# Substitutions in a minibinder against a periplasmic protein

The target was a periplasmic protein with the sequence: MRDRATERWGTYEAFHIILGDKRVADIVVTNHAKSRYHDRINRENIGYEQIAGWAWECLKQGRITPYYRKEEDVYLIDDDLVMVAEFTEIPGEFDLAGRPLHRMIIVTFLGRMSETIELRDLKSYYSWLRHSRRMTLIKNSRKRR

The starting minibinder had the sequence: NRREEDLREILFYFLRRVYRDPRLEVIAAERGLTKEEELREIGRFFAHKFGLSDEAAREIADAVLRQ

Modelled complex:
């Protein structure tokens, strides 16, 4: 496969996966995230690379979705595990169109939706918070007459 | 303890999401509050629901506002 790739001018592109508006080409794990992974997912002591590899497989398989619609930081894995990630541009790494590639930095794991009522409640309450503005507008429109 | 630590982290990222929402300033103004005051009110409300102290709520909101 390497020989075929080197034979085609301009056909090589660094492998990346789209998540939202990010072109993810690398995953790294903070010390804090590793600690939370051990606490929440696998109690065996495993290394940063093993966690990053697992997260990469989740990303490849389309298992990572936003916690809230248009979320930038907080994600669900398998509609259950809540992960916090940040993104930085990888210096000097671009796709063929000149768009930057990104490193996903896994900051923490908050817990599972299936086990944590507070995570479920906050998702509902955020929707309620937006809905409360709608209720206010309905009341004011009746009074305006 | 571990549960309190977990709940503090959960609330922190929720409040950060709320603070980054451009609608927060509009919601706050409807209540006669600044954006920061509204964030603190929301933080106290959920801290109470989670069984966290008022001091914890203040500390978490302070951490969000320093971002």
């Amino acid at each position: 496969m390497r020989d075929r790739a080197t034979e085609r001018w301009g056909t090589y592109e660094a492998f990346h996966i789209i998540l939202g508006d990010k072109r993810v080409a690398d995953i790294v794990v903070t010390n804090h995230a590793k600690s939370r992974y051990h606490d929440r997912i696998n109690r065996e002591n495993i290394g940063y690379e093993q966690i990053a590899g697992w997260a990469w497989e989740c990303l490849k398989q389309g298992r990572i979705t936003p916690y809230y619609r248009k979320e930038e930081d907080v994600y669900l894995i398998d509609d259950d595990l809540v992960m916090v990630a940040e993104f930085t541009e990888i210096p000097g790494e671009f796709d063929l169109a000149g768009r930057p590639l990104h490193r996903m930095i896994i900051v923490t794991f908050l817990g599972r939706m299936s086990e944590t009522i507070e995570l479920r409640d906050l998702k509902s309450y955020y929707s309620w918070l937006r809905h409360s503005r709608r209720m206010t507008l309905i009341k004011n429109s009746r009074k305006r007459r | 303890n571990r549960r309190e630590e977990d709940l503090r982290e959960i609330l922190f990222y929720f409040l950060r999401r709320v603070y980054r929402d451009p609608r927060l300033e509009v919601i706050a103004a409807e209540r006669g509050l600044t954006k920061e005051e509204e964030l603190r009110e929301i933080g106290r409300f959920f801290a109470h629901k989670f069984g966290l102290s008022d001091e914890a709520a203040r500390e978490i909101a302070d951490a969000v506002l320093r971002q």

All structures and outcomes described here were predicted by computation, and none was tested experimentally.

1. The E9I variant, altered in helix 1 of the binder, was expected to bind more weakly than its parent, the starting design. E9 had formed hydrogen bonds with target H32 and T108 and a salt bridge with target R36. Isoleucine, whose side chain can form neither, kept only the packing against target L110. The site thus appeared to need a polar partner, and E9 was retained.

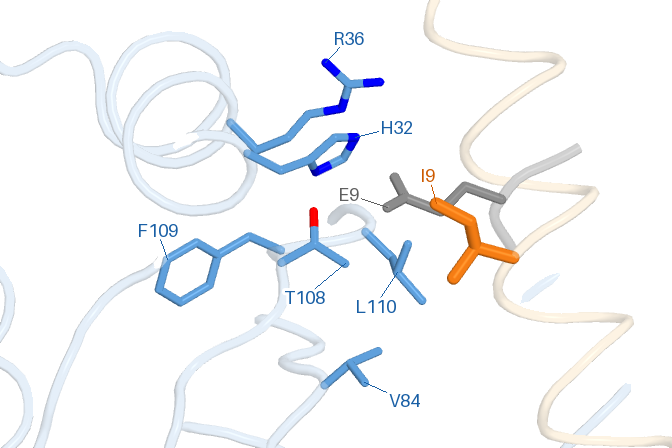
Binder substitution E9I, with the old side chain in gray, the new one in orange, and target residues including H32, R36, T108 and L110 in blue. In every panel, a dashed line is a polar contact in that particular model; the text counts only contacts that most of the models share.

2. L7I and E9I, both in helix 1, were together predicted to weaken binding. I7 lay against target E118 as leucine had, while I9 again gave up the polar contacts with target H32, R36 and T108. Since E9I had been unfavorable alone, it could account for the result, leaving the effect of L7I unresolved. Neither was kept.

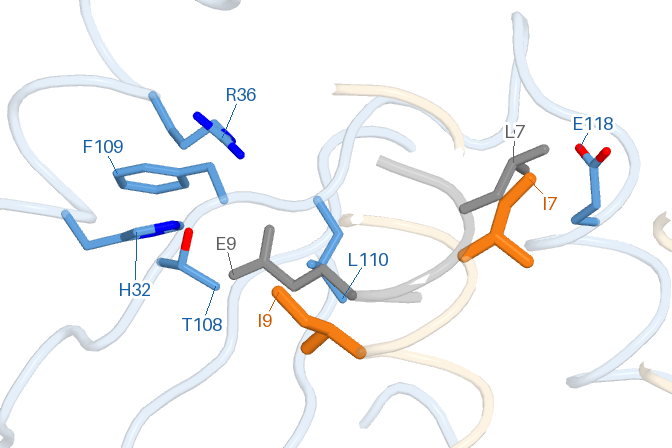
Binder substitutions L7I and E9I with target H32, R36, T108, L110 and E118.

3. In the model, R16I and R17K in helix 1 made the binder adhere less well to the target. R16 had formed salt bridges with target D73 and E86, whereas I16 found no lasting partner. K17 preserved the arginine's salt bridge to target E71 and its packing against Y68 and Y126. Removing a positive charge beside the target's acidic residues was therefore the likelier cause, although R16I was not tested alone. The parent was unchanged.

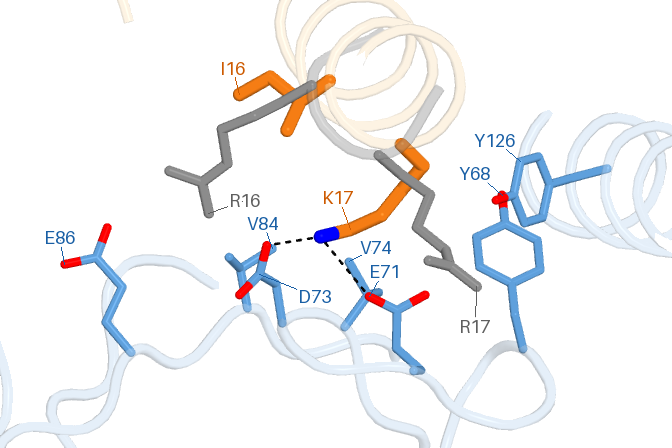
Binder substitutions R16I and R17K with target Y68, E71, D73, E86 and Y126.

4. The R23D variant, altered in helix 2, seemed from the prediction to bind more strongly than the parent. R23 had rested against target R130, bringing like charges together, and aspartate replaced that arrangement with a salt bridge. Binder R17 also moved from target E71 to E72 and gained a hydrogen bond to the backbone of target K70. Turning repulsion into attraction was the simplest explanation for the gain, and this variant became the parent.

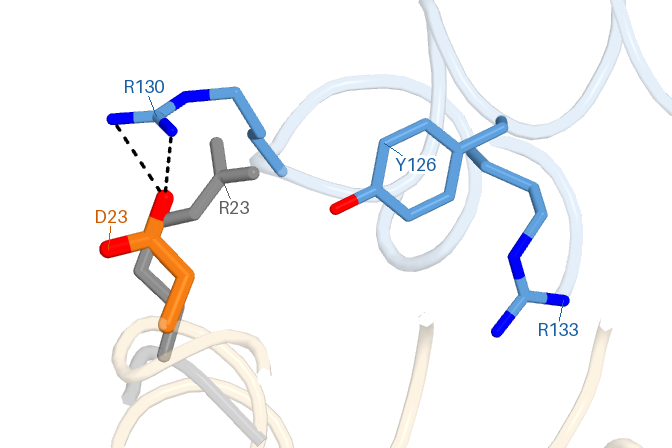
Binder substitution R23D with target Y126, R130 and R133.

5. The variant combining R17M in helix 1 with V26D in helix 2 was classed as neutral for predicted affinity. Methionine gave up the arginine's salt bridges to target E72 and D73 and its hydrogen bond to K70, settling against target Y67, E71, V74 and Y126. V26 had made no stable contact, and D26 only grazed target R133. The new packing may have compensated for the lost polar contacts. Neither substitution was adopted.

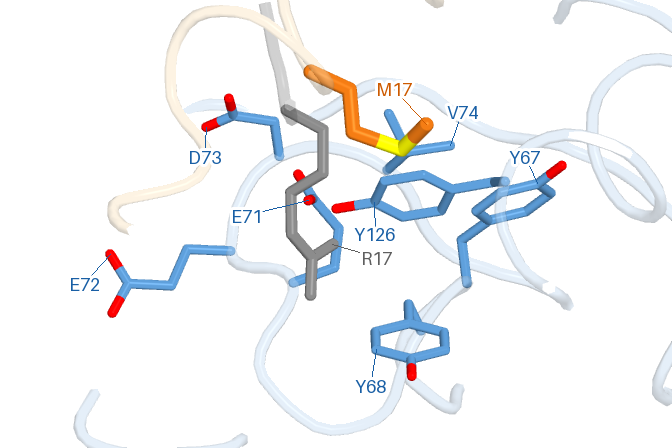
Binder substitution R17M with target Y67, E71, E72, D73, V74 and Y126.

6. With R2N and L7E in helix 1, the binder was expected to hold the target less tightly than the parent did. R2 had only brushed target D39, so its replacement by an asparagine with no steady partner probably cost little. L7 had packed against target E118, and E7 placed a negative charge beside that carboxylate. Repulsion there was the more plausible cause, and the pair was discarded.

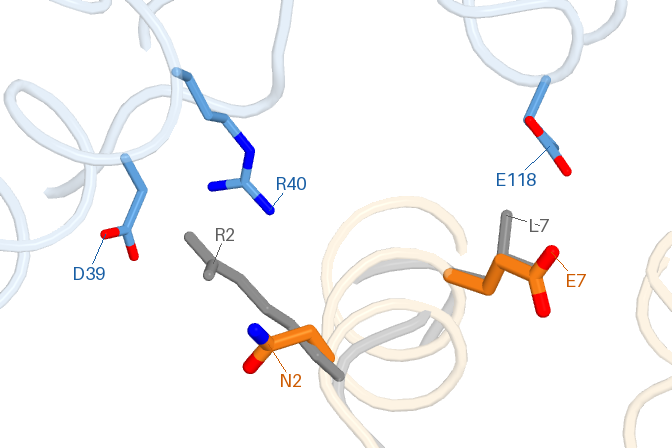
Binder substitutions R2N and L7E with target D39, R40 and E118.

7. V26D alone weakened predicted binding. Unlike valine, the aspartate formed a salt bridge with target R133, but binder R17 lost its contacts with target K70 and E72 and returned to E71. These exchanges did not clearly explain the decline, and V26D was not kept. Because it had been neutral alongside R17M in variant 5, methionine may have offset its cost there.

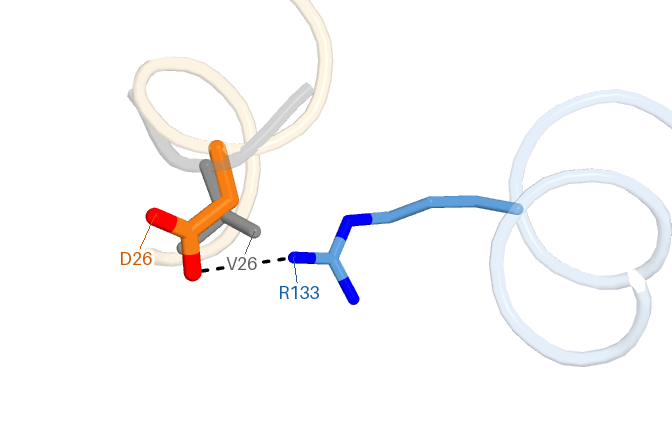
Binder substitution V26D with target R133.

8. R17M with E30D in helix 2 left the modelled binder adhering about as well as the parent. M17 again traded polar contacts for packing against target Y67, E71, V74 and Y126. Shortening E30 to aspartate exchanged a salt bridge with target R134 for contact with T136 and a hydrogen bond to N140. Gains and losses apparently balanced, and the parent was retained.

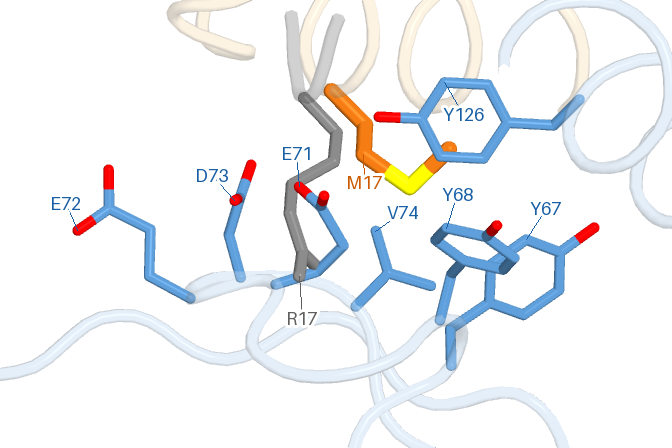
Binder substitution R17M with target Y67, Y68, E71, V74 and Y126.

9. The variant carrying R17I and, in helix 2, R31Q appeared in the prediction to bind about as strongly as the parent. I17 lacked the arginine's salt bridges but lay against target Y67, Y68, E71 and V74. Q31 lost the contact R31 had made with target I138. The pair was not adopted, though it suggested that position 17 could accommodate a branched hydrophobic side chain as well as a flexible one.

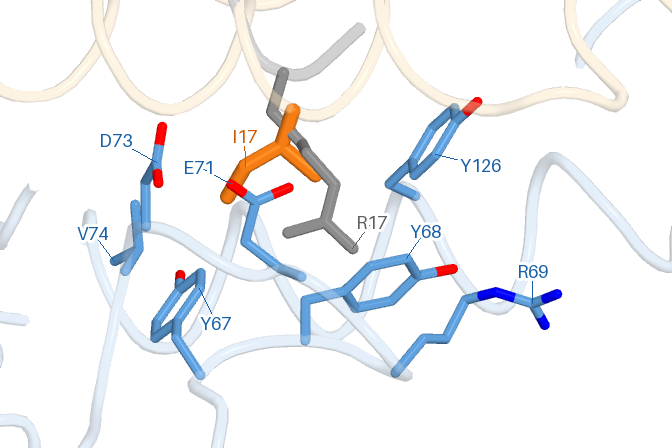
Binder substitution R17I with target Y67, Y68, E71 and V74.

10. E38F, in helix 3, was computed to be affinity-neutral. E38 had no persistent target contact, whereas phenylalanine reached target L129, and binder I42 came to rest on target Y125. Meanwhile, binder R17 lost its hydrogen bond to target K70, its packing on E72 and its salt bridge with D73. The added hydrophobic contact may have been too peripheral to matter, or offset by these losses. E38 was retained.

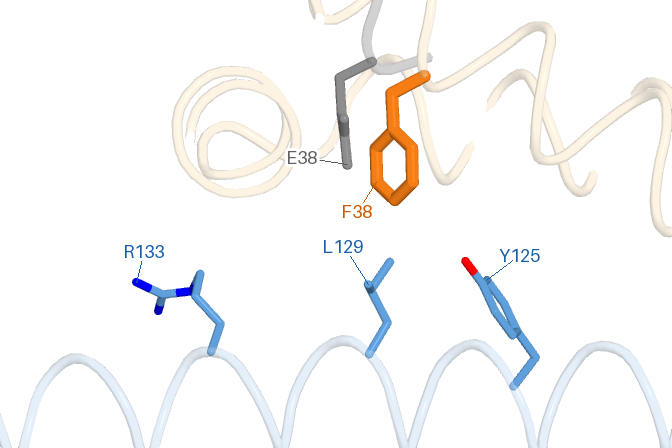
Binder substitution E38F with target Y125, L129 and R133.

11. The L7A variant was expected to bind more weakly than the parent. Alanine scarcely reached target E118, against which leucine had packed. Binder I10 gained contact with that glutamate, but binder D6 lost its salt bridge to target R36 and binder R2 approached the like charge of target R43. This single substitution suggested that the bulk of leucine helped to seat helix 1, and L7 was kept.

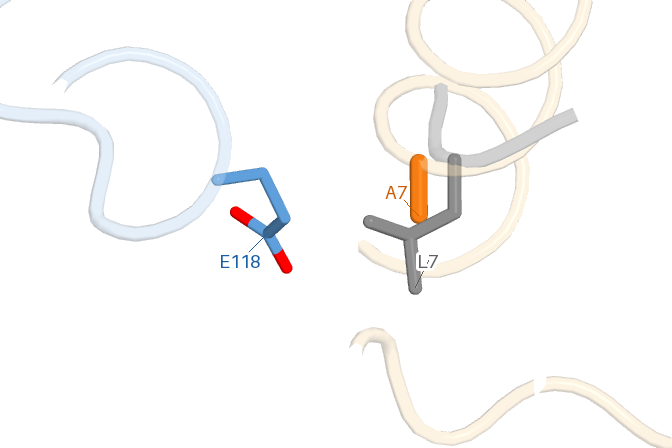
Binder substitution L7A with target E118.

12. R17M with R31W had no appreciable effect on predicted binding. In place of the arginine's polar network, M17 touched only target Y67 and V74. The tryptophan at position 31 lay against target R133, whereas arginine had contacted I138. A large aromatic group at this position in helix 2 thus offered no evident advantage, and the parent was unchanged.

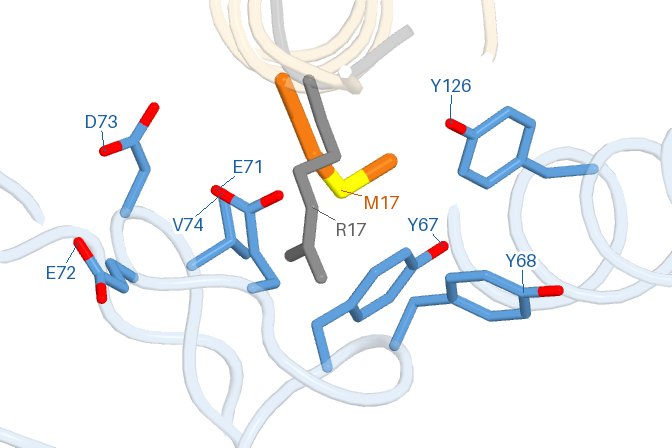
Binder substitution R17M with target Y67, Y68, E72, D73 and V74.

13. In the model, the adjacent helix 1 substitutions R17M and V18L made the binder adhere more firmly. M17 again replaced the arginine's polar contacts with packing against target Y67, E71, V74 and Y126. L18 contacted target Y126, whereas valine had also touched L129. The binder shifted on the target, bringing its D23, I42 and K49 against target R133, Y125 and D121, respectively. The longer leucine may have encouraged this repositioning, since the other R17M combinations had been neutral, but V18L was never tested alone and the gain belonged to the pair. Both joined R23D in the new parent.

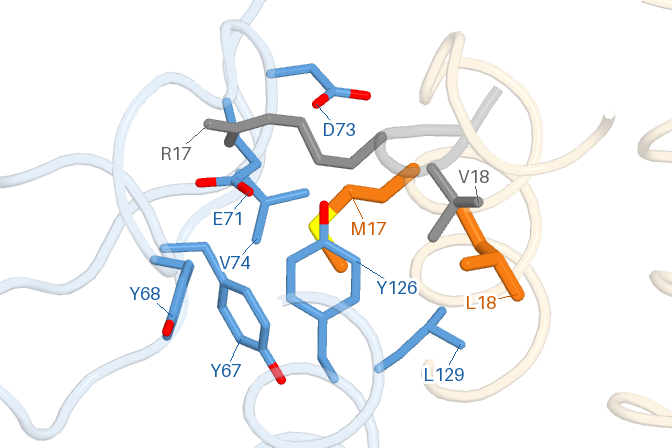
Binder substitutions R17M and V18L with target Y67, E71, V74, Y126 and L129.

14. The combination of I27H in helix 2 and I42F in helix 3 was classed as reducing predicted affinity. I27 had lain against target L129 and R133; histidine kept L129, reached M135 and hydrogen-bonded to R134. Position 42 moved from target Y125 to L129 and I138. The binder shifted again, its F14 losing target Y125 and its D23 losing a salt bridge with target R133. The rings may have displaced a better-fitting arrangement, and both isoleucines were retained.

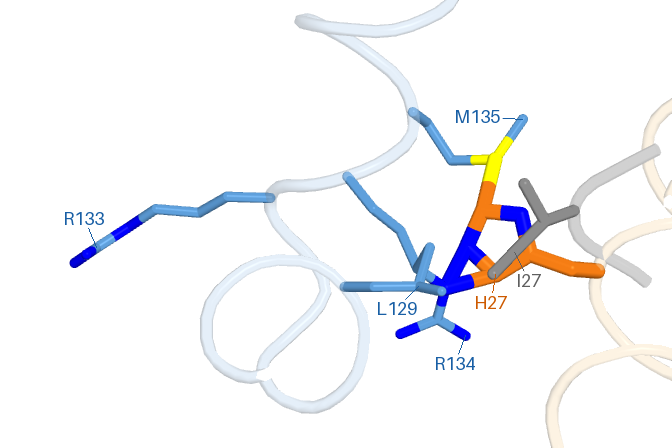
Binder substitution I27H with target L129, R133, R134 and M135.

15. The variant with D23E in helix 2 and F50Y in helix 3 seemed, as modelled, to bind about as strongly as the parent. E23 rested on target R130 without the salt bridge that aspartate had made to R133. Y50 preserved the ring's packing against target E118 and L122 and added a hydrogen bond to D121, which lost its contact with binder K49. These changes may have cancelled out, and neither substitution was kept.

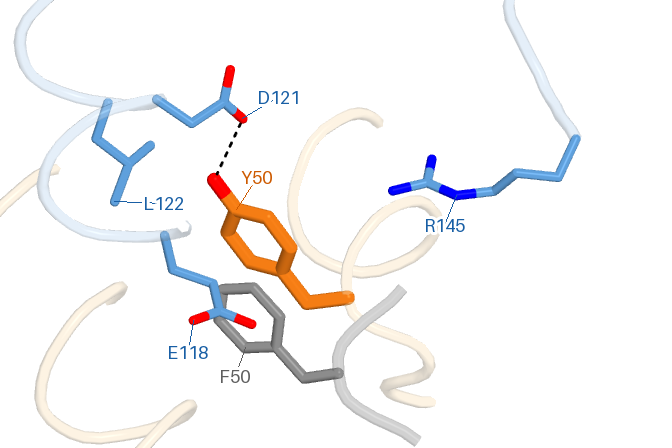
Binder substitution F50Y with target E118, D121 and L122.

16. Weaker binding than the parent's was expected of the F46Y variant, altered in helix 3. Tyrosine lay against target L122 and Y125 just as phenylalanine had, and only the contact between binder K49 and target D121 was lost. The contacts explained little, although placing an unpartnered hydroxyl on a largely nonpolar surface may have carried a desolvation cost. F46 was retained.

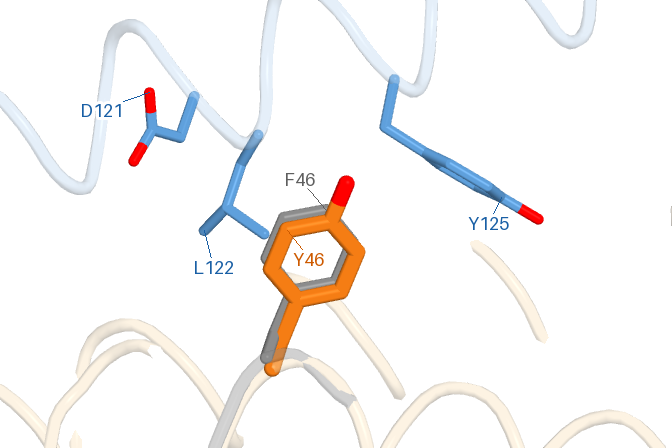
Binder substitution F46Y with target D121, L122 and Y125.

17. L7R with F50Y was predicted to weaken binding. R7 kept the leucine's contact with target E118 and added a salt bridge to it. Y50 again hydrogen-bonded to target D121, which again parted from binder K49. Because F50Y had been tolerated in variant 15, L7R was the likelier cause, though neither was tested alone. An exposed salt bridge may have been a poor replacement for nonpolar packing, and the pair was discarded.

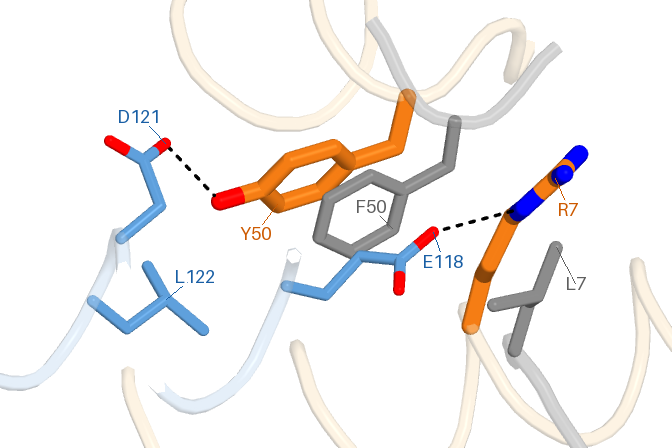
Binder substitutions L7R and F50Y with target E118, D121 and L122.

The best design overall was variant 13, which carried R17M, V18L and R23D. Its interface was modelled with confidence, and it was predicted to bind more strongly than the starting design.

Its sequence was: NRREEDLREILFYFLRMLYRDPDLEVIAAERGLTKEEELREIGRFFAHKFGLSDEAAREIADAVLRQ

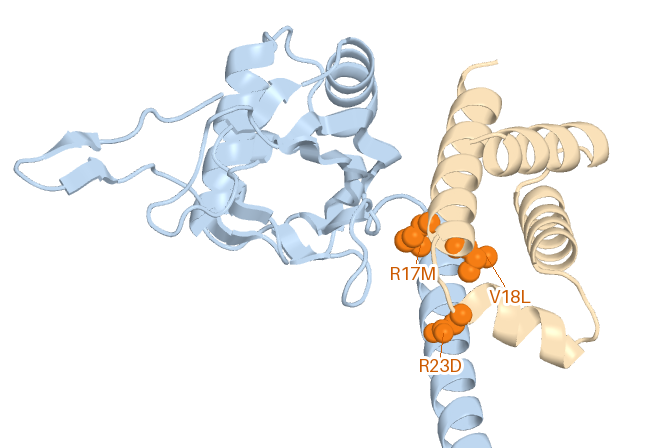
The final complex, with the target in pale blue, the binder in pale orange, and the substituted side chains M17, L18 and D23 as orange spheres.

Taken together, the predictions favored a binder with a hydrophobic center bordered by complementary charges. In helix 1, I10, Y13 and F14 covered target V84, L110, L119, L122, Y125 and Y126, although these binder positions were never varied. Leucine was preferred at position 7, against target E118, and methionine and leucine were favored as a pair at positions 17 and 18, around target Y67, V74 and Y126. In helix 3, phenylalanine suited position 46 better than tyrosine, while position 50 appeared to tolerate either ring.

Among the polar positions, the predictions favored glutamate at 9 for target H32, R36 and T108, aspartate at 23 beside target R130 and R133, and probably arginine at 16 for target D73 and E86. They disfavored removing these polar partners, placing like charges together, shrinking L7, and introducing rings at positions 27 and 42 together. An extra salt bridge was not in itself a reason to substitute, since the variants that gained one at position 7 or 26 were predicted to bind more weakly.